A binder at this site has to cover exposed tryptophan and aliphatic side chains while accommodating the acidic and basic residues around them, on a surface made of both helices and loops. The target is a carboxymuconolactone decarboxylase family protein from Actinomycetes, and the binder is an 88-residue, three-helix minibinder. All structures here are modeled, so every effect on binding is a prediction rather than a measurement.

Target sequence: MRSIVPGMPETGELNLRDGRLGEDLVEIGVVNVWSSLWAREGLSRRDRSLVTLGILMALGAEDELRSHVRIGLNNGLTRDEIAEVVYHASGYAGFPRAMAARKVAREALGE

Starting binder: SEERKRARERLMELYIQIVRAIRELEKEGVMSKEDAKKLGDASKEEFEMVMSALAPDDEEGRRRARELIRKFSRLLARLRRRLRRARQ

Predicted starting complex, target first:
Amino acid sequence: MRSIVPGMPETGELNLRDGRLGEDLVEIGVVNVWSSLWAREGLSRRDRSLVTLGILMALGAEDELRSHVRIGLNNGLTRDEIAEVVYHASGYAGFPRAMAARKVAREALGE
Amino acid sequence: SEERKRARERLMELYIQIVRAIRELEKEGVMSKEDAKKLGDASKEEFEMVMSALAPDDEEGRRRARELIRKFSRLLARLRRRLRRARQ
């Protein structure tokens, strides 16, 4: 039986350390974000996508932003609503961040 | 709700093992850096899309989760076979 929190998969499987900095980060993120935060019922998946998009735009986390534009569409956001998040971010995260976010969003949408 | 919780846990475990298997295949020289990144990125995208869609009372989300569990199980088995061959 496996435990998710703090119960990473048991050490007896493919548990060879590779020595790269932060080697456990992917697993930590899967447990804390995808299995825990996205499982919470207090916000709809649509609303969680809106929150996530705003944060990622402010951080300039372009790879994650690209993924979450597509996730947002899957969770009920429209193209125009994603554009509105970009506009909104310009007022709170600054114009350079918003312009970068626009570029990433256009790429994720195939435009 | 209980099926959704099990699906999340199962997908999480499969995805973690796939990421580890890809890393090990790259370390062993069996998989190129470019191929490892391509497979990792594709696996990550599918995982995140399904996990974000597993909402309460969402039958489509559960169906997609079952489908991905099968796909990831087959992928993991293939990666583990390649790794065993590399270590013999």

Each mutant is made from and compared with the parent, the best design up to that point. Mutations always refer to the binder.

M12A shortens a methionine in helix 1, whose contacts are unknown because the starting binder cannot be placed reliably on the target. Predicted affinity rises, and the mutant becomes the parent. The binder now has a defined position, with A12 just grazing target V30 and S35. The helix probably lies too close to the target here to admit a long side chain.

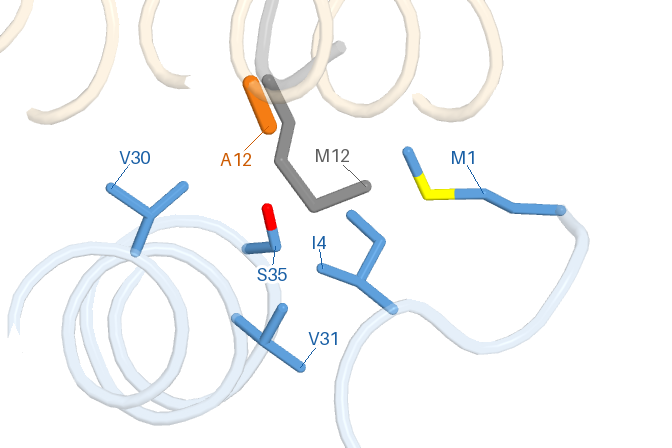
M12A near target V30, V31 and S35, with the old side chain in gray, the new one in orange and target residues in blue. Only one of the repeated predictions is pictured each time, with dashes for its possible hydrogen bonds; the discussion ignores those that don't recur across predictions.

R23S replaces a helix 1 arginine that forms a salt bridge with target D18 and a hydrogen bond to the backbone of target E23. The mutant comes out ahead in the prediction and is carried forward. S23 hydrogen-bonds to target D18 and R20, and binder K27 bonds to the backbone of target D18. Serine may let this loop settle closer, while also removing a positive charge beside target R20.

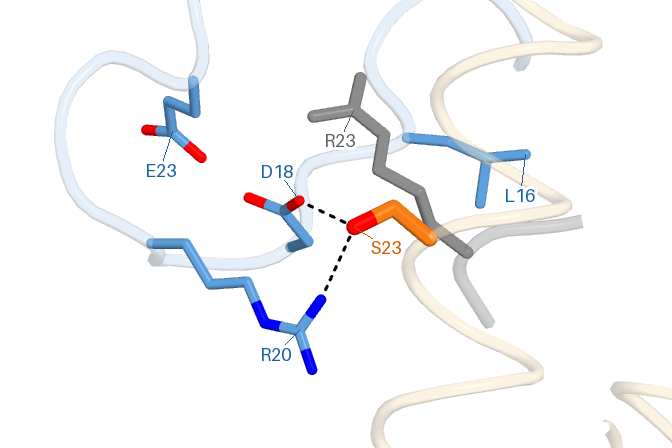
R23S with target D18, R20 and E23.

L76V trims a helix 3 leucine that has no consistent contact with the target. Predicted affinity is about the same, and the parent stays. Valine does not engage the target either, which likely explains the indifference.

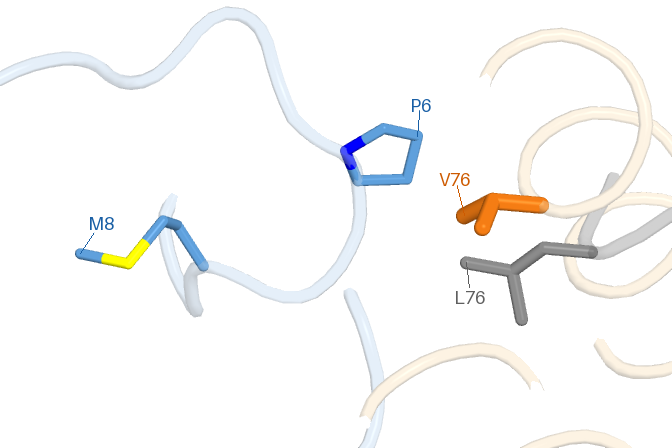
L76V with target P6 and M8.

In helix 1, R10L exchanges an arginine that only brushes target V5 for leucine. The prediction is essentially level, so the mutation is not kept. Leucine rests against target V5 and M8, but this added hydrophobic contact apparently contributes little.

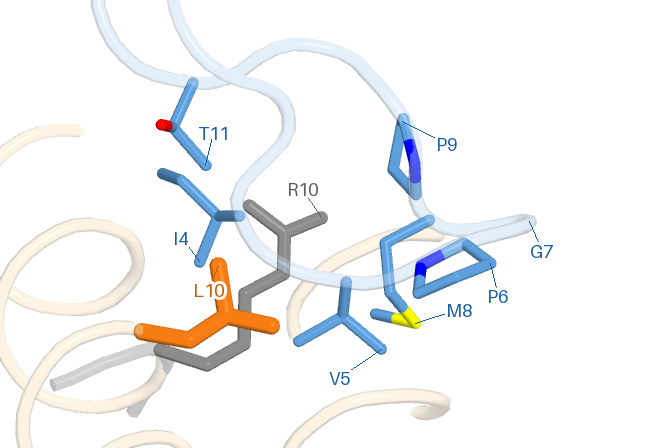
R10L beside target V5 and M8.

A12R puts arginine in place of the helix 1 alanine that lightly contacts target V30 and S35. Predicted affinity falls sharply, and alanine stays. The model no longer settles on a binding arrangement. Since the same is true with methionine, lack of room is a likelier cause than charge alone.

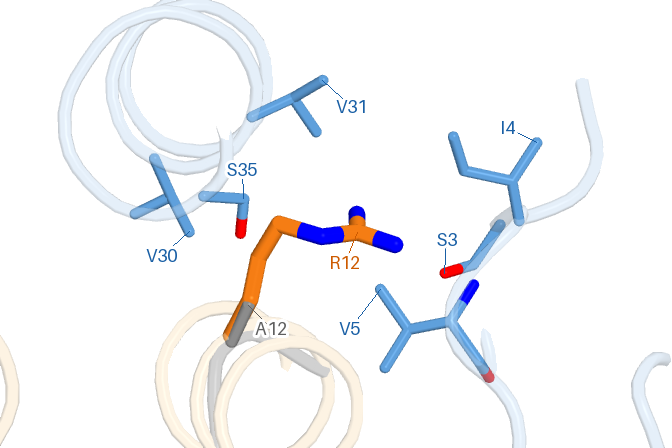
A12R laid onto the parent's pose, near target V30, V31 and S35.

E48Q neutralizes a helix 2 glutamate that lies against target W34 and near the like charge of target E64. Predicted binding hardly moves, leaving the parent in place. Glutamine keeps the W34 contact, and binder Q17 and R80 gain hydrogen bonds to target N15 and the L14 backbone, respectively. Binder S52 loses touch with target W34, however, so gains and losses may cancel.

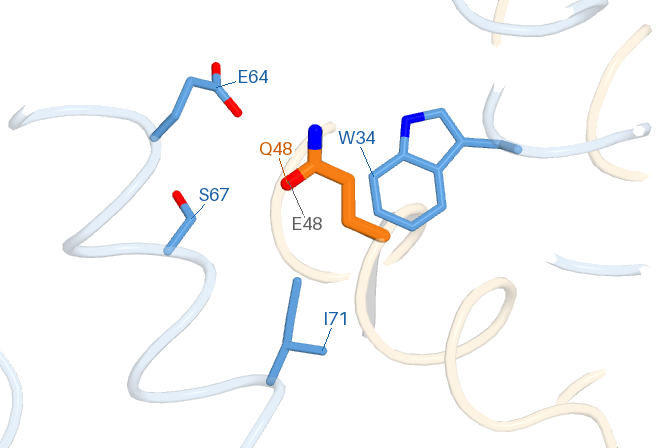
E48Q with target W34 and E64.

R8L and F47W come together. In helix 1, R8 hydrogen-bonds to the backbone of target W34 and W38 and touches A39, while F47 in helix 2 sits against target V30 and W34. The pair is predicted to impair binding severely and is dropped. No reliable complex emerges. Lost hydrogen bonds or crowding by the larger indole could be responsible, but the effects cannot be separated.

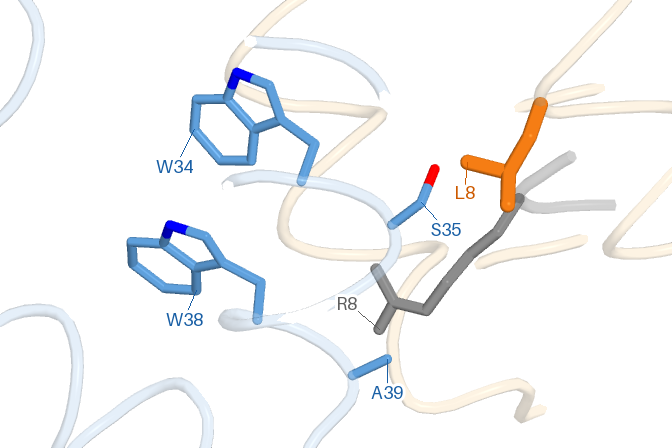
R8L with target W34, S35, W38 and A39.

E9A removes a helix 1 carboxylate that has no stable partner on the target. The mutant ties with the parent in the prediction and is set aside. Alanine is similarly uninvolved, and binder R8 trades its bond to the target W38 backbone for contact with S35, seemingly at no net cost.

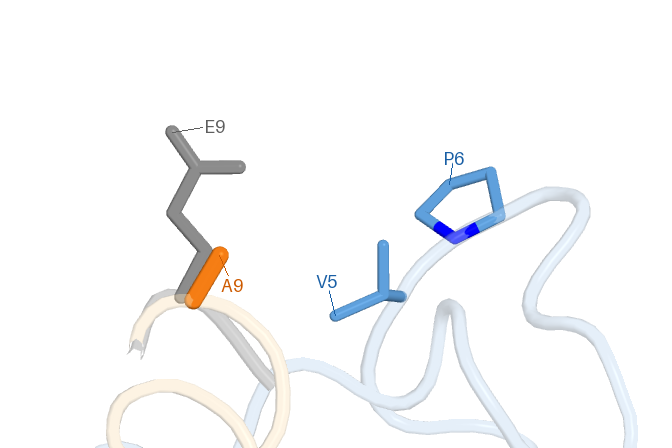
E9A near target V5 and P6.

R20M changes a helix 1 arginine that forms salt bridges with target D24 and E27, touches L16 and bonds to its backbone, and lies near the positive charge of target R17. The mutation is predicted to diminish binding and is not retained. Methionine contacts target L16 and R17, while binder E13 meets target P9 and binder S52 leaves target W34. The lost salt bridges probably outweigh any relief from repulsion.

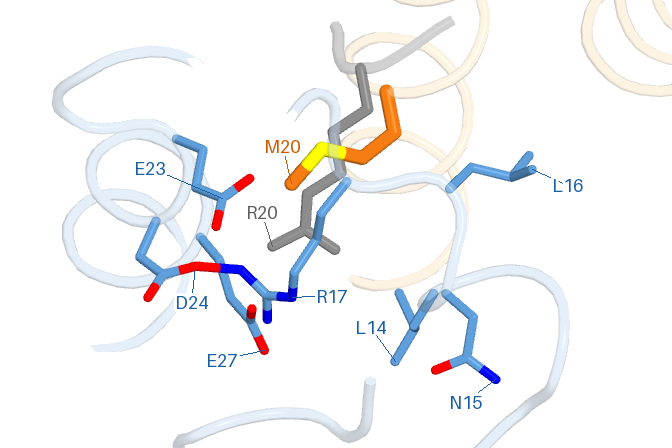
R20M among target L16, R17, D24 and E27.

One turn along helix 1, E24A shortens a glutamate that skims target R17 and D18. Predicted affinity rises greatly, making this the new parent. A24 only grazes target L16, but binder Q17 and A21 now lie against that leucine, and binder R8 swaps its bond to the target W38 backbone for contact with S35. Removing an acid near target D18 may let the loop close onto the helix, so that the benefit comes through neighboring residues.

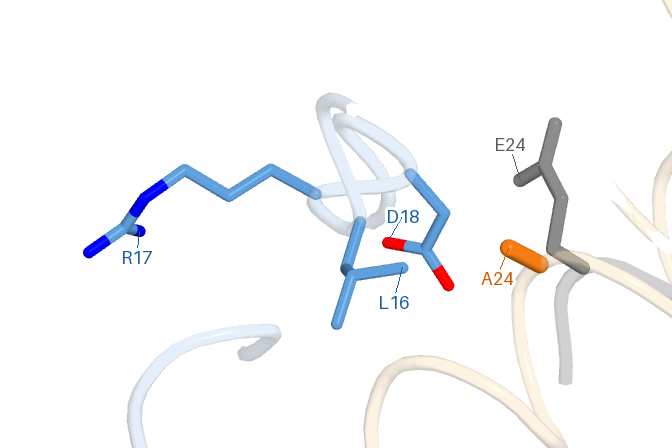
E24A beside target L16, R17 and D18.

R80V replaces a helix 3 arginine that leans on target L14. There is no appreciable change in predicted affinity, and the parent stands. Valine also touches that leucine, although binder R84 no longer does. The contact at position 80 does not seem to require a charge.

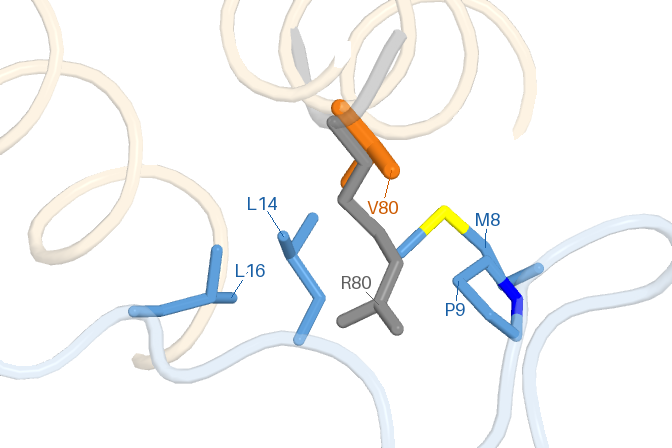
R80V with target L14 and L16.

I16R introduces a charge where a helix 1 isoleucine meets target E27 and V30. The mutant comes out behind in the prediction and is discarded. Arginine touches target E27 without forming a salt bridge and loses V30, while binder A21 parts from target L16. A nearby acid is apparently not enough to repay the lost hydrophobic contact.

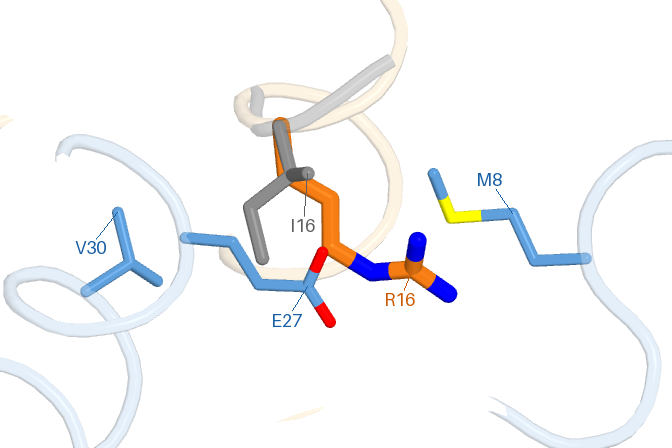
I16R with target E27 and V30.

R20V puts a short, branched side chain in place of the helix 1 arginine that pairs with target D24 and E27, touches L16 and sits near R17. Predicted affinity falls steeply, so arginine remains. Valine keeps only the L16 contact. Binder Q17 and A21 also lose target L16, and binder S23 loses its bond to target D18, though binder R80 gains a salt bridge with target E13. Like methionine, valine cannot pair with the acids, and it seems to loosen the hold on the loop as well.

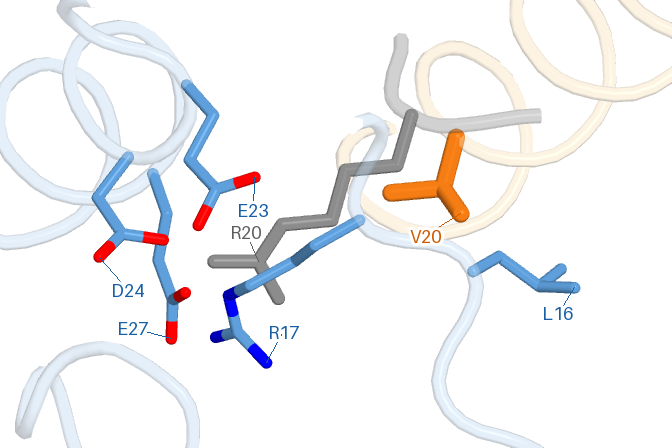
R20V among target L16, R17, D24 and E27.

S52H enlarges a helix 2 serine nestled against target W34 and W38. The mutant comes out far behind in the prediction and is not kept. Histidine retains those contacts, reaches target I71 and hydrogen-bonds to N75, and binder K27 and E48 gain contacts too. However, binder R4 loses its salt bridge with target E41, and binder R8 leaves target S35 and A39. The ring may wedge the start of helix 1 away from the target.

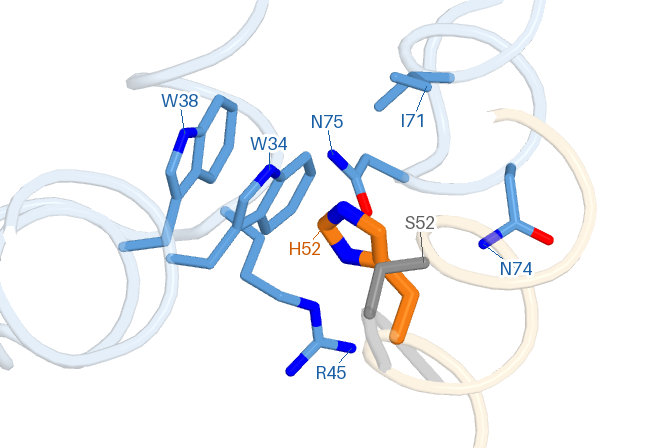
S52H with target W34, W38, I71 and N75, the old binder laid onto the new pose.

P56G and G61S are made together. P56 in helix 2 touches target E41, whereas G61 in helix 3 has no persistent target contact. The pair is predicted to boost binding, and both mutations enter the parent. The new residues only brush target R45, but binder A55 now lies against it and the backbone of binder A53 hydrogen-bonds to it. Binder S52 gains a bond to target N75, while binder R8 loses target W34 and S35, and binder A21 loses target L16. The turn between the helices may adapt better to R45, though neither mutation can be credited alone.

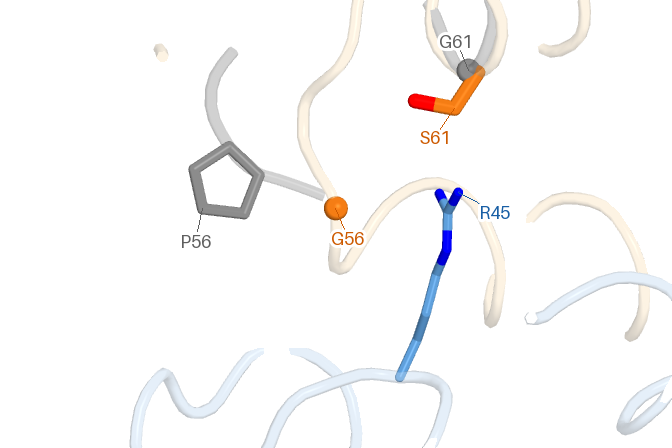
P56G and G61S with target R45, the old binder laid onto the new pose.

S52F substitutes phenylalanine for the helix 2 serine, which now bonds to target N75 as well as touching W34 and W38. Predicted affinity falls a long way, and serine stays. Phenylalanine contacts target W34, W38, H68, I71 and N75, and its backbone bonds to R45. Yet the N75 hydrogen bond disappears, as do the salt bridges from binder R4 and D58 to target E41 and R45, and the contact of binder R8 with target A39. As with histidine, bulk seems to buy local contact by displacing the surrounding interface.

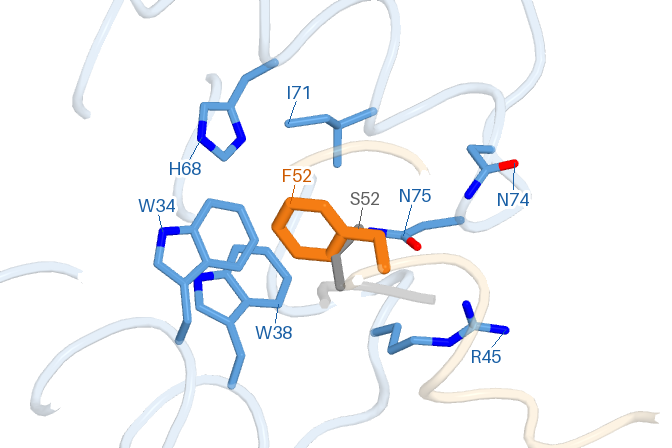
S52F among target W34, W38, R45, H68, I71 and N75.

A77K places lysine at a helix 3 position where alanine makes no lasting target contact. Predicted binding is effectively unchanged, and the parent is retained. Lysine finds no partner either, presumably because it lies outside the interface.

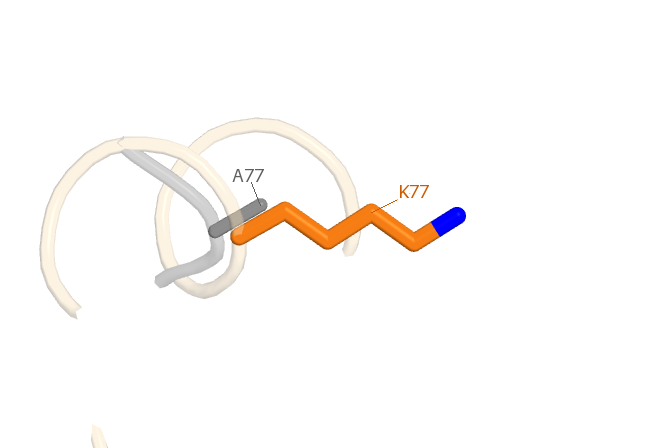
A77K, with no target residue close enough to be drawn.

I16Y sets an aromatic ring in place of the helix 1 isoleucine that contacts target E27 and V30. It is predicted to impair binding and is not adopted. Tyrosine keeps E27 but loses V30, while binder R8 picks up target S35. Arginine loses V30 too, suggesting that isoleucine's compact, branched shape suits this spot.

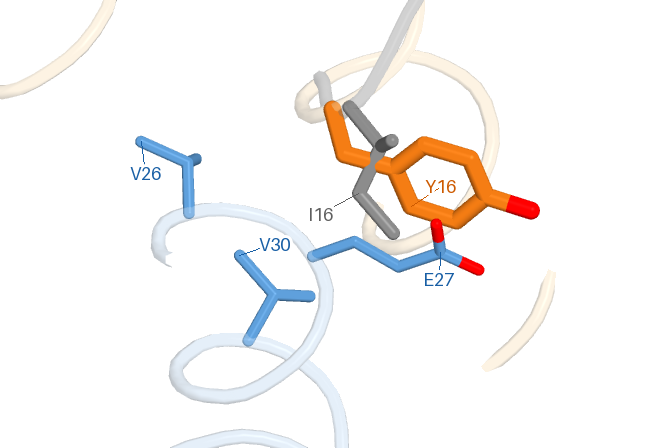
I16Y with target V26, E27 and V30.

The best design overall carries M12A, R23S, E24A, P56G and G61S. It comes out far ahead of the start in the prediction, with a confidently modeled interface.

Final binder: SEERKRARERLAELYIQIVRAISALEKEGVMSKEDAKKLGDASKEEFEMVMSALAGDDEESRRRARELIRKFSRLLARLRRRLRRARQ

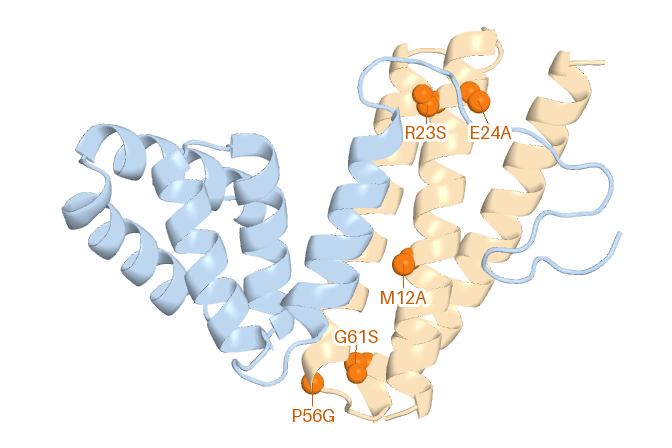
The final complex, with the target in pale blue, the binder in pale orange and side chains that differ from the start as orange spheres.

The predictions favor a hydrophobic center in which binder Y15, I16, V19, F47 and M51 cover target V26, V30 and W34, with isoleucine preferred at 16. Around it, binder R20 should keep its salt bridges with target D24 and E27. Binder R4, E26, K44, E45 and D58 pair with target E41, R20, E64, R70 and R45, respectively, although no mutation tests these directly.

Where the partners approach closely, the predictions favor small binder residues: alanine at 12 and 24, serine at 23 and 52, and G56 together with S61 near target R45. They disfavor long side chains at 12, rings at 52, arginine or tyrosine at 16, nonpolar replacements at 20, and R8L combined with F47W. The mutations tried at binder positions 9, 10, 48, 76, 77 and 80 make little predicted difference.